Fitting a minibinder to an oily patch on a 5'-deoxynucleotidase

This site on a 5'-deoxynucleotidase from the Terrabacteria group poses a problem of shape. It is largely aliphatic, spread over helices and loops, with a few charges at its margins. A binder has to cover that oily surface closely without stranding polar groups against it.

The target sequence: MAQPHSQRQDQQHAQQTRTQQQHAQQQHARQQSTFLAIVSRMKYINRWALMRNSREENLSEHSLDVALIAHVLATLACVRYGRTLDANRAAVIALLHDSSEIITGDMPTPVKYANGRIHDAYKDVEALAEESLINTLPEDLRAVYADLYQAQEPSEDELYLRRLVKAADKISALIKCIEEAQAGNAEFACAQQTCQACVDALASELPEVADFVAEFLPPYGSTLDELLSR

The starting design, an 85-residue minibinder: HDDDSFDDLFKRAEKLLKDAVENVPDEGGVTPDELEAFVSQFIKNFKITKDIIPFSDDLIEKMIELFAALLEVLLERADDDDDDD

Predicted structure:
């Protein structure tokens, strides 16, 4: 209670005048949100930054590829395995899943899992960064996007859907390694072995992944001439 | 107030990390170069985004906690090499 009364009264009068002017301006002007403009900056975040890349992969390209794969996995779950999942939701979750990396950059997997303190701190930073992005939305849209970033009290179907999105992310990493190997780049050979082991384990747990590996994965790395001759 | 203080803190942490990386051998799945590259990328992205996204105090505190954990890994590796001599 140590604030001088005259400064406090001047601040209160200024705040009231500013609030009245802000209300009048809001009635006559459309509010703007920077959310999508900020998310669009994913194109400036390069993945695999420590590797010698034949072609750089940015975060927007990665997110698009994961969304396409996640949609196929969720569709396979519904069509072949009788699940009741929203494949379009899986694609949208995938489009946004790395958007907090605009703030943090892409943390290499070995760094992320170096120890429990790093992993837990990173997960906290990730969640808070997502919250900061959500807060750039108009308030009436925030709950919809918060649910896409992280579902509150997820059902078993929601957990399965998000497991398929995570599987799509690992499959996309394997595809990157395959494409680099096809470009003659040995830099990704160890990463390919690690990614292949992860995808093989997922295929043993998830029949949708096994189907994807058998039916969709082999043409990756084909040349344009090979695709045209099919 | 806190934006200028965090720029100074991150610059000091980045310098300490680079100095520590020069004295730590490569070991197991995390190399000193990987840690330096991530810290540098993180600082760059922070500088760009702090002026367009309002960061909460909780986010800033967790970013500092993450840097502390990363630095601890490098310091532990440097101490192990000294003991082997």
């Amino acid at each position: 209670m140590a604030q001088p009364h005259s400064q406090r009264q001047d601040q209160q009068h200024a705040q009231q005048t500013r609030t009245q002017q802000q209300h009048a301006q809001q009635q006559h002007a459309r509010q703007q949100s920077t959310f999508l403009a900020i998310v669009s900056r994913m194109k400036y975040i390069n993945r695999w930054a420590l590797m010698r890349n034949s072609r750089e992969e940015n975060l927007s390209e990665h997110s698009l590829d994961v969304a396409l794969i996640a949609h196929v996995l969720a569709t396979l779950a519904c069509v072949r395995y009788g699940r009741t999942l929203d494949a379009n939701r899986a694609a949208v979750i995938a489009l946004l899943h790395d958007s907090s990396e605009i703030i943090t950059g892409d943390m290499p997997t070995p760094v992320k899992y170096a120890n429990g303190r790093i992993h837990d701190a990173y997960k906290d930073v990730e969640a808070l960064a997502e919250e900061s992005l959500i807060n750039t939305l108009p308030e009436d849209l925030r709950a919809v996007y918060a649910d896409l970033y992280q579902a509150q009290e997820p059902s078993e179907d929601e957990l399965y859907l998000r497991r398929l999105v995570k599987a799509a992310d690992k499959i996309s990493a394997l595809i990157k390694c395959i494409e680099e190997a096809q470009a003659g780049n040995a830099e990704f050979a160890c990463a390919q072995q690690t990614c292949q082991a992860c995808v093989d384990a997922l295929a043993s747990e998830l029949p949708e992944v096994a189907d994807f590996v058998a039916e969709f994965l082999p043409p990756y790395g084909s040349t344009l001439d090979e695709l045209l001759s099919r | 107030h806190d934006d200028d203080s965090f720029d100074d803190l991150f610059k000091r942490a980045e310098k300490l990390l680079k100095d520590a990386v020069e004295n730590v051998p490569d070991e197991g799945g995390v190399t000193p170069d990987e840690l330096e590259a991530f810290v540098s990328q993180f600082i760059k992205n922070f500088k760009i985004t702090k002026d367009i996204i309002p960061f909460s105090d909780d986010l800033i505190e967790k970013m500092i906690e993450l840097f502390a954990a990363l630095l601890e890994v490098l310091l532990e590796r440097a101490d192990d090499d000294d003991d082997d001599d």

The binder met the target mainly with two helices. On its second helix, F38 lay against target M107 and P108, and N45 and T49 against target I103. On its third, L66 nestled among target M107, I118, A121, Y122 and V125, while K62 and E72 formed salt bridges with target D124 and R117. All structures and effects on binding here were computed from predicted interfaces, and none was measured. Each trial was compared with the working design, the best one up to that point.

Trial 1 combined N45L, T49V and L70N, and was predicted to bind far worse. No reliable pose emerged. The old side chains at 45 and 49 had rested on target I103, and L70 on target I118. An amide is a poor partner for isoleucine, but losing the polar groups at 45 and 49 may also have mattered.

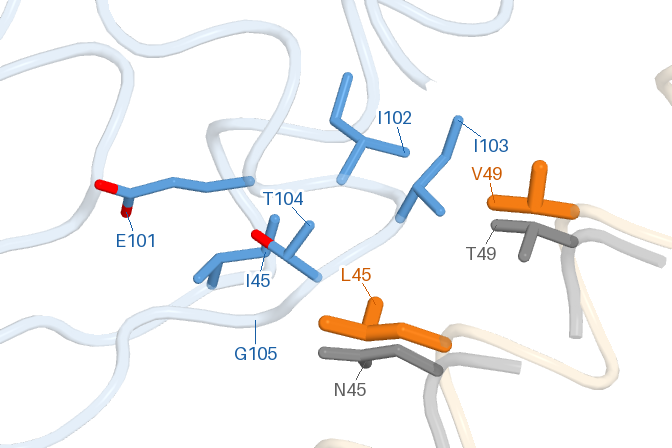
N45L and T49V beside target I102, I103 and T104, with old side chains gray, new ones orange and target residues blue. Dashes in these pictures mark polar contacts in a single prediction; the text follows the consensus of the predictions, so the two can differ.

Trial 2 made Q41L, F55Y and L66G, and predicted binding fell steeply, with no dependable placement of the binder. Leucine cannot make Q41's hydrogen bond to the backbone of target D106, and tyrosine adds a hydroxyl where F55 met target I103. Glycine, which also destabilizes helices, would empty the hollow L66 had filled, making it my main suspect.

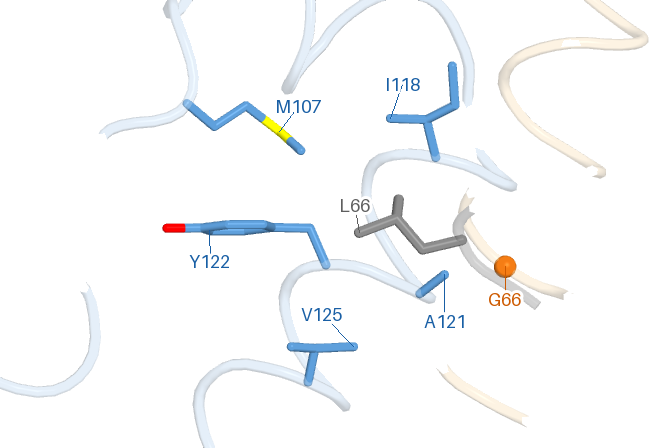
L66G laid onto the earlier pose, with target M107, I118, A121, Y122 and V125.

With Q41Y, D58I and L70M, trial 3 was predicted to bind much worse. I58 and M70 kept their predecessors' partners, target L128 and I118. Y41 only grazed the target around Y44 and D106, giving up glutamine's packing on target G105 and its hydrogen bond, the most visible loss.

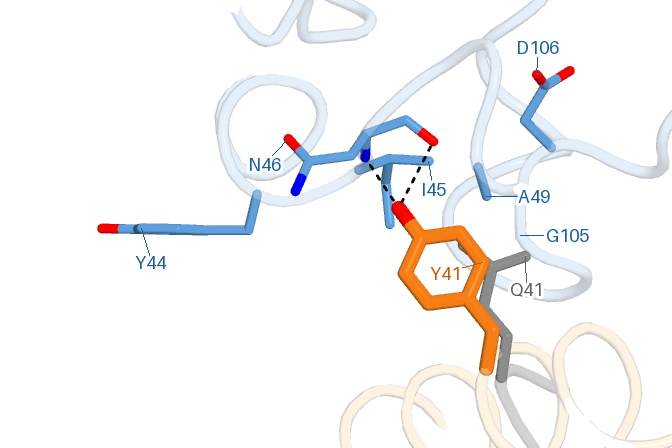
Q41Y near target Y44, I45, G105 and D106.

Trial 4 brought E34D, N45H and L59T, and the prediction was for far worse binding. The binder found no convincing pose. E34 had reached target L50, N45 target I103, and L59 target V125, L128 and A129. Shorter side chains at 34 and 59 or a ring at 45 could each have upset that fit.

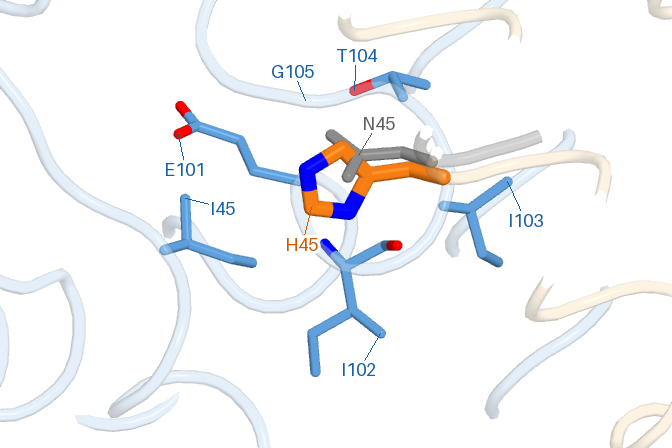
N45H with target I45 and the stretch from E101 to G105.

In trial 5, L59E, A69Q and E72S gave a design predicted to bind worse. E59 only brushed target L128 and N135, as might be expected of a charge beside a greasy surface. Positions 69 and 72 let go of target R117, and K62 lost its bridge to target D124, so the third helix seems to have loosened.

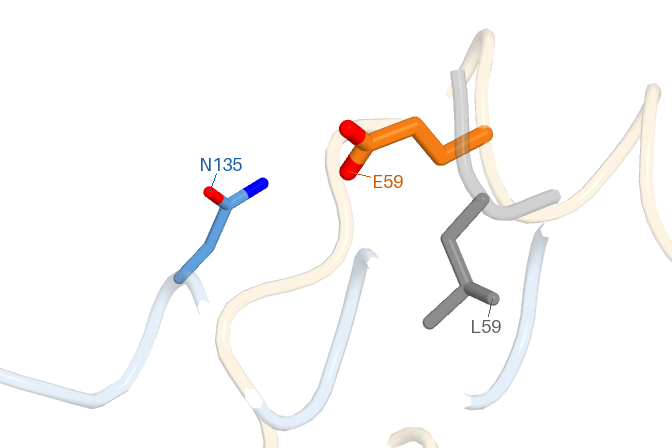
L59E near target N135, with the old binder laid onto the new pose.

Trial 6 introduced V30E, F46M and D79E, and was predicted to bind better. The edited residues offer little explanation: E30 gave up valine's hold on target P110, V111 and A114, position 46 still only skimmed target I103, and 79 had no steady partner. Binder F38 did spread onto target T104 and G105, suggesting a small resettling. All three edits entered the working design.

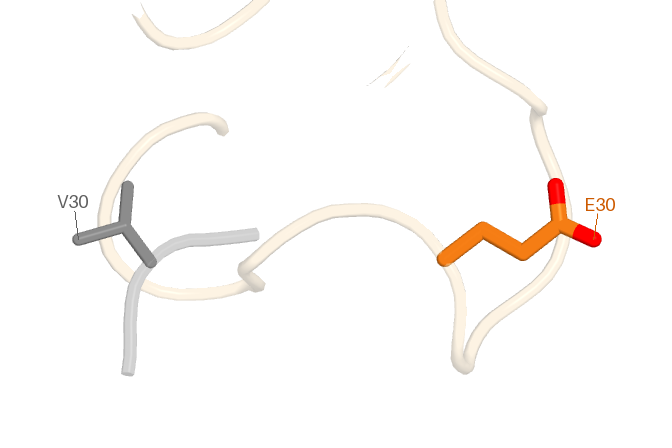
V30E with the old binder laid onto the new pose and no target residue close enough to draw.

E34F, K62H and L66F followed in trial 7, where predicted binding was far worse. F34 added target V111 to its contact with L50, but H62 lost the salt bridge to target D124, and F66 lost target I118. Binder F38 also left target T104 and G105. The stiff ring at 66 may have seated the helix differently.

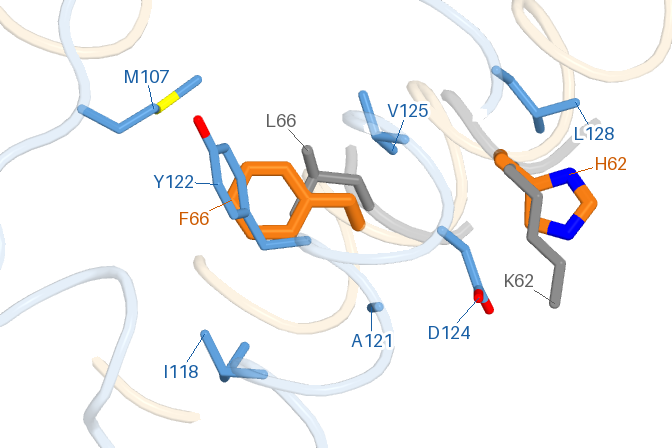
L66F and K62H with target M107, I118, Y122, D124, V125 and L128.

Trial 8 tested F38Q, I48N and L59Y, a set predicted to bind much worse and left without a trustworthy pose. I48 had no steady contact to lose, but F38 had covered the target from T104 to P108, a surface glutamine would probably fill poorly. Tyrosine may also have crowded L59's place beside target V125 and L128.

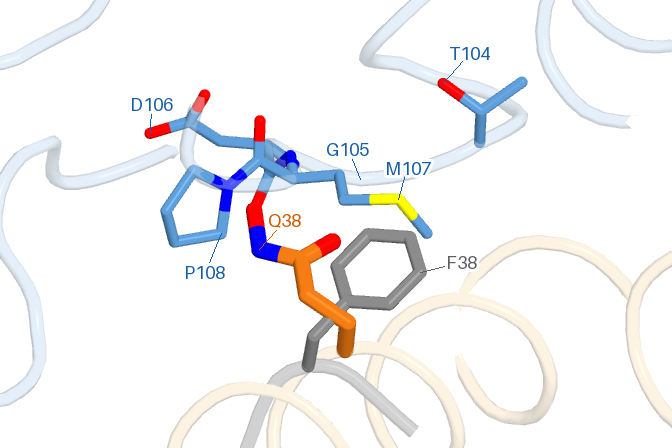
F38Q against target T104, G105, D106, M107 and P108.

For trial 9 the edits were E34M, P54D and D58E, and the design was predicted to bind about as well as before. M34 kept target L50 and added P108 and P110, D54 still only grazed target S132, and E58 stayed on target L128. The extra contact brought no net gain, and the edits were not kept.

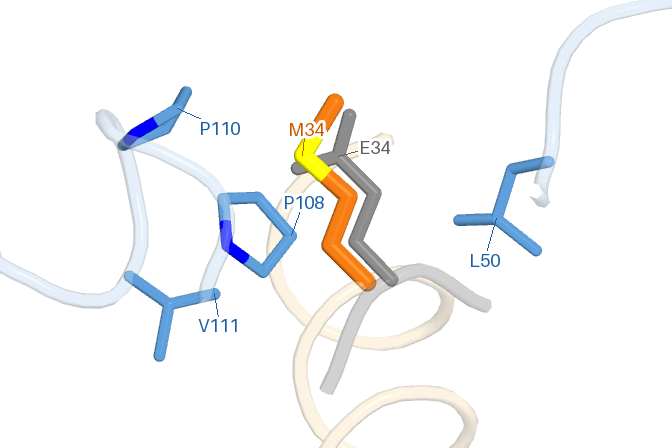
E34M beside target L50, P108, P110 and V111.

Trial 10, with I48W, I53M and E65K, was predicted to bind worse. W48 made new contact with target R41 and I102, while M53 traded target I38 for L133. K65 put a positive charge where glutamate had lain near target R117, and K62's bridge to target D124 disappeared. These losses may have outweighed the tryptophan's added surface.

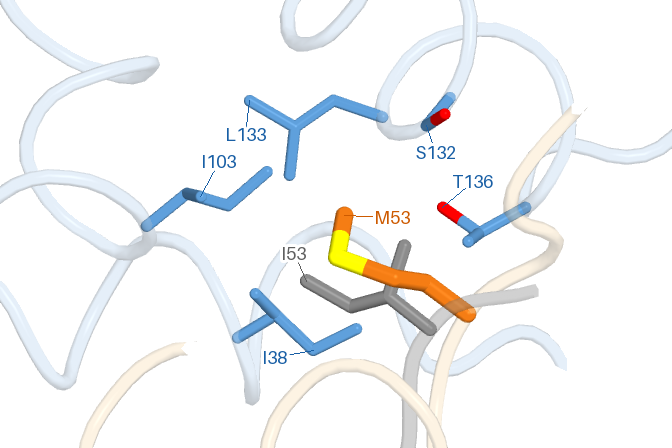
I53M among target I38, I103, S132, L133 and T136.

Trial 11 made I48L, L59A and L66S. Binding was predicted to be far worse, and no pose could be trusted. Position 48 had no steady partner, but both leucines had leaned on target V125, so shrinking them together stripped much of the third helix's oily face. Serine would also leave a hydroxyl in L66's hydrophobic hollow.

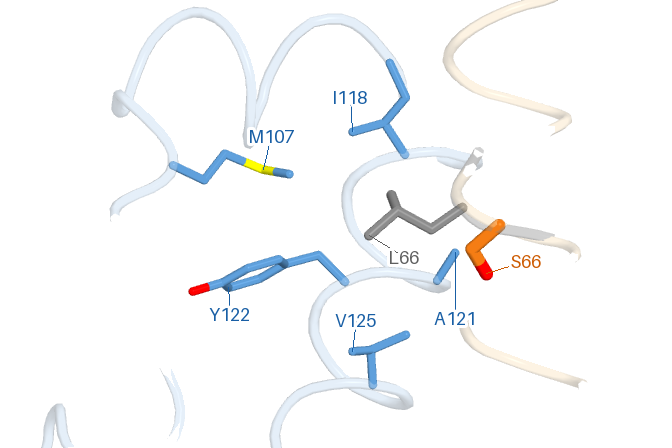
L66S laid onto the earlier pose, with target M107, I118, A121, Y122 and V125.

The edits of trial 12, I48V, I53L and L66F, led to worse predicted binding. V48 hardly reached target R41, L53 exchanged target S132 for L133, and F66 this time lost target V125. As in trial 7, binder F38 left target T104 and G105, and here Q41 lost its hydrogen bond too. The repetition suggests that phenylalanine at 66 disturbed the neighboring helix.

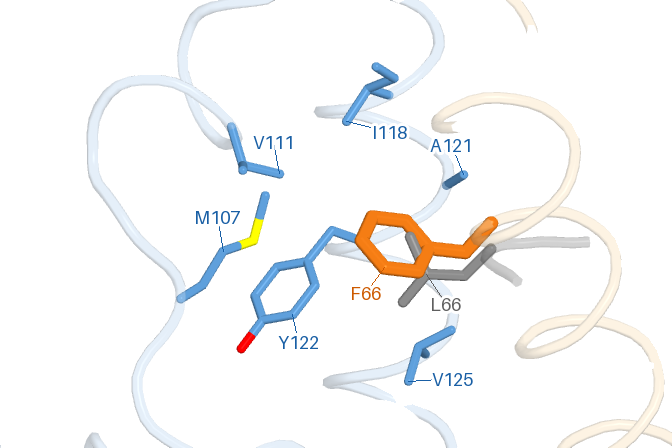
L66F with target M107, V111, I118, A121, Y122 and V125.

Trial 13 combined F42M, L59A and V73W, and was predicted to bind better. Where valine had scarcely reached the target, W73 lay across target V111, A114 and I118. M42 touched more lightly than phenylalanine, and A59 kept only target L128. Binder M46 gained a backbone hydrogen bond to target I103, and E65 a salt bridge to target R117. The tryptophan is an attractive explanation, though it was not tested alone. Since L59A was acceptable here, L66S looks the likelier problem in trial 11. All three edits were carried into the working design.

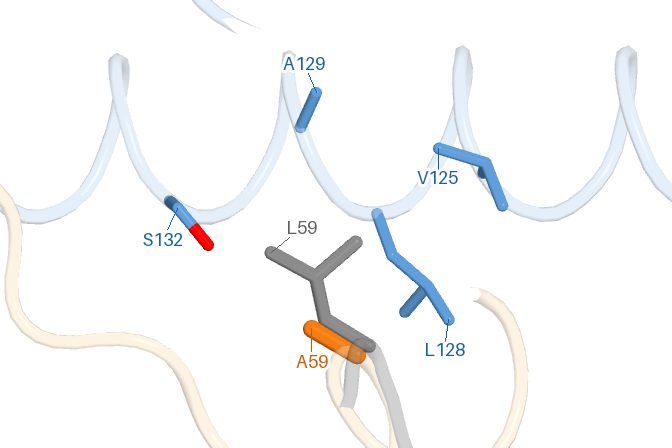
L59A beside target V125, L128, A129 and S132.

Trial 14 tried E34R, F38V and I52V, and predicted binding dropped sharply. R34 gained a hydrogen bond to the backbone of target M51, and V52 settled on target I38. V38, however, kept target P108 and picked up A49 while losing M107 and V111. Valine was probably too short to replace the ring.

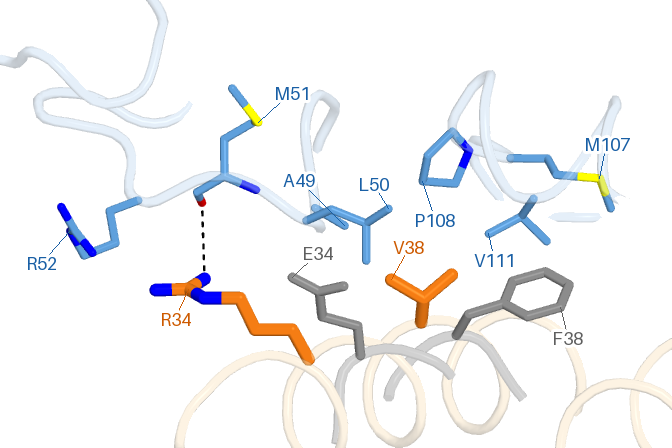
F38V and E34R with target A49, L50, M51, M107, P108 and V111.

K47R, T49M and E72D made up trial 15, which was predicted to bind far worse. Their own contacts do not show why: R47 stayed clear of the target, M49 still met target I102 and I103, and D72 still paired with target R117. Nearby, M46 lost its backbone hydrogen bond, perhaps because the longer residue at 49 held the chains apart.

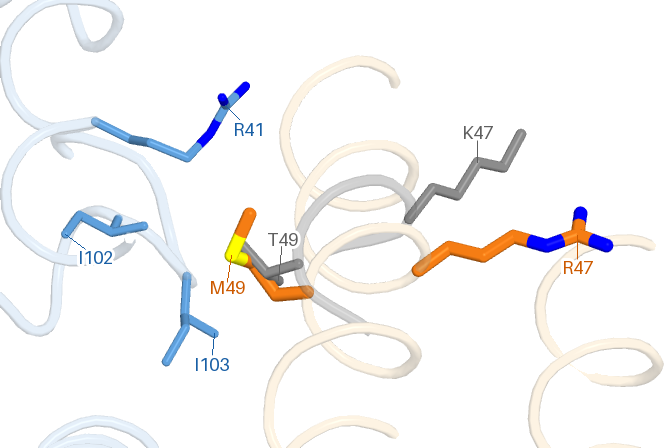
T49M and K47R near target R41, I102 and I103.

Trial 16 joined E34R, T49M and D58Y, and the prediction was for worse binding. R34 extended along target L50, M51 and R52, while M49 and Y58 kept the partners of the old residues. E65's bridge to target R117 went, and again M46 lost its hydrogen bond and F38 left target V111. That recurrence casts suspicion on T49M, the shared edit.

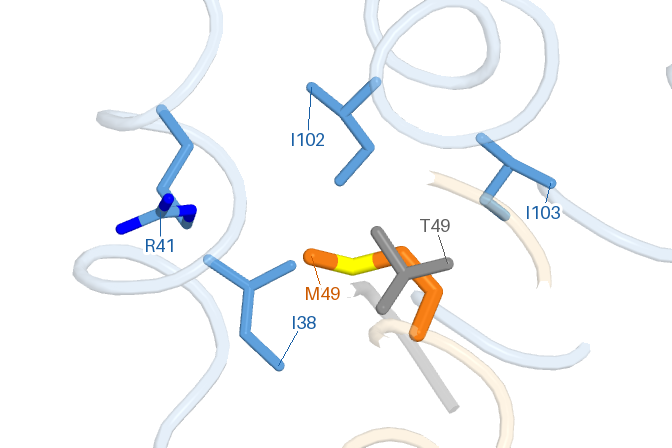
T49M with target I38, R41, I102 and I103.

In trial 17, F38W, N45S and D85N were predicted to make binding much worse. W38 met the same target M107, P108 and V111 as phenylalanine, S45 thinned an already light contact around target I103, and position 85 stayed away from the target. Binder D58 slipped off target L128, but the contacts hardly explain so large a fall.

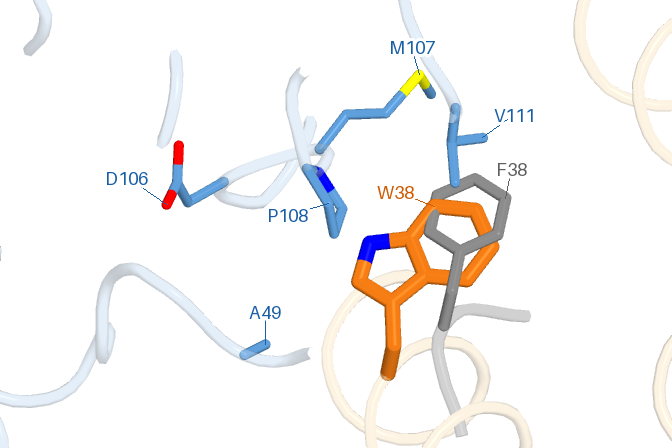
F38W against target A49, D106, M107, P108 and V111.

Trial 18 made E30Y, A69Q and W73Y, and this variant was predicted to bind far worse. Y30 added target V111 to P110, and Q69 hydrogen-bonded to target R117. The smaller ring at 73 no longer reached target V111, however, and both E65's salt bridge and M46's backbone bond were lost. Glutamine may have competed with E65 for the arginine.

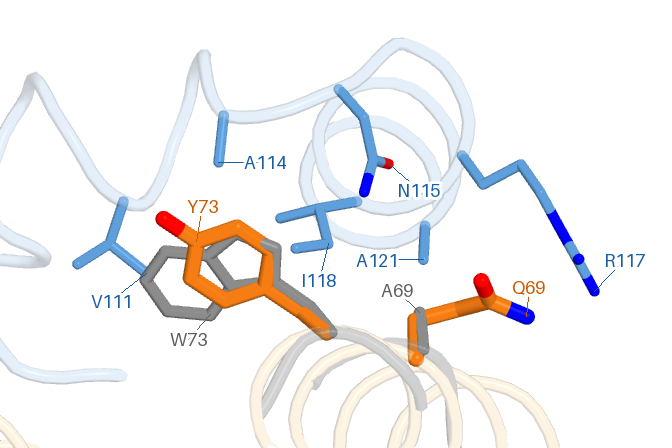
W73Y and A69Q with target V111, A114, N115, R117, I118 and A121.

The best design overall came from trial 13 and carried V30E, F42M, F46M, L59A, V73W and D79E. It had a confidently modelled interface and was predicted to bind far better than the start.

Its sequence: HDDDSFDDLFKRAEKLLKDAVENVPDEGGETPDELEAFVSQMIKNMKITKDIIPFSDDAIEKMIELFAALLEWLLERAEDDDDDD

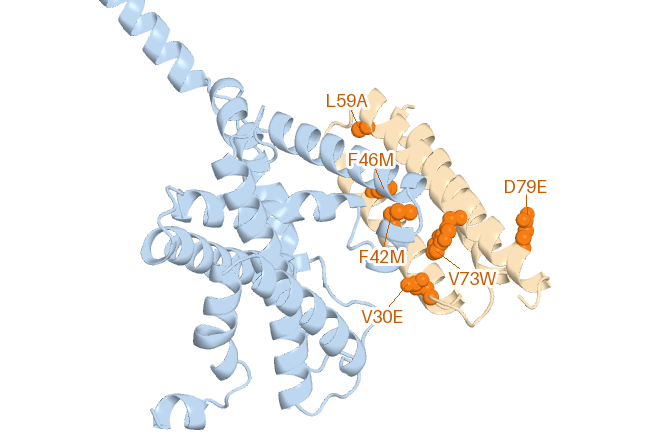
The final complex, with the target pale blue, the binder pale orange and side chains that differ from the start as orange spheres.

Because the edits always came in groups, the preferences at single positions remain inferences. The predictions favor a binder that covers the target's hydrophobic patch with closely sized side chains: phenylalanine at 38 over target M107, P108 and V111, leucine at 66 among target M107, A121, Y122 and V125, and tryptophan at 73 across target V111, A114 and I118. Around target I103 they favor the small polar N45 and T49, the hydrophobic I53 and F55, and room for the backbone at 46 to hydrogen-bond. At the margins they favor complementary charges, with K62 facing target D124, and E65 and E72 facing target R117 on either side of a small alanine at 69.

Position 59 could be as small as alanine, given the accompanying edits, but designs with a polar or aromatic residue there fared poorly. The predictions also argue against shrinking or enlarging 38 and 66, lengthening 49, and giving up the salt bridges. Added contacts at 34 or 48 never came with better predicted binding, so the fit across the central patch appears to matter more than extra reach at its edge.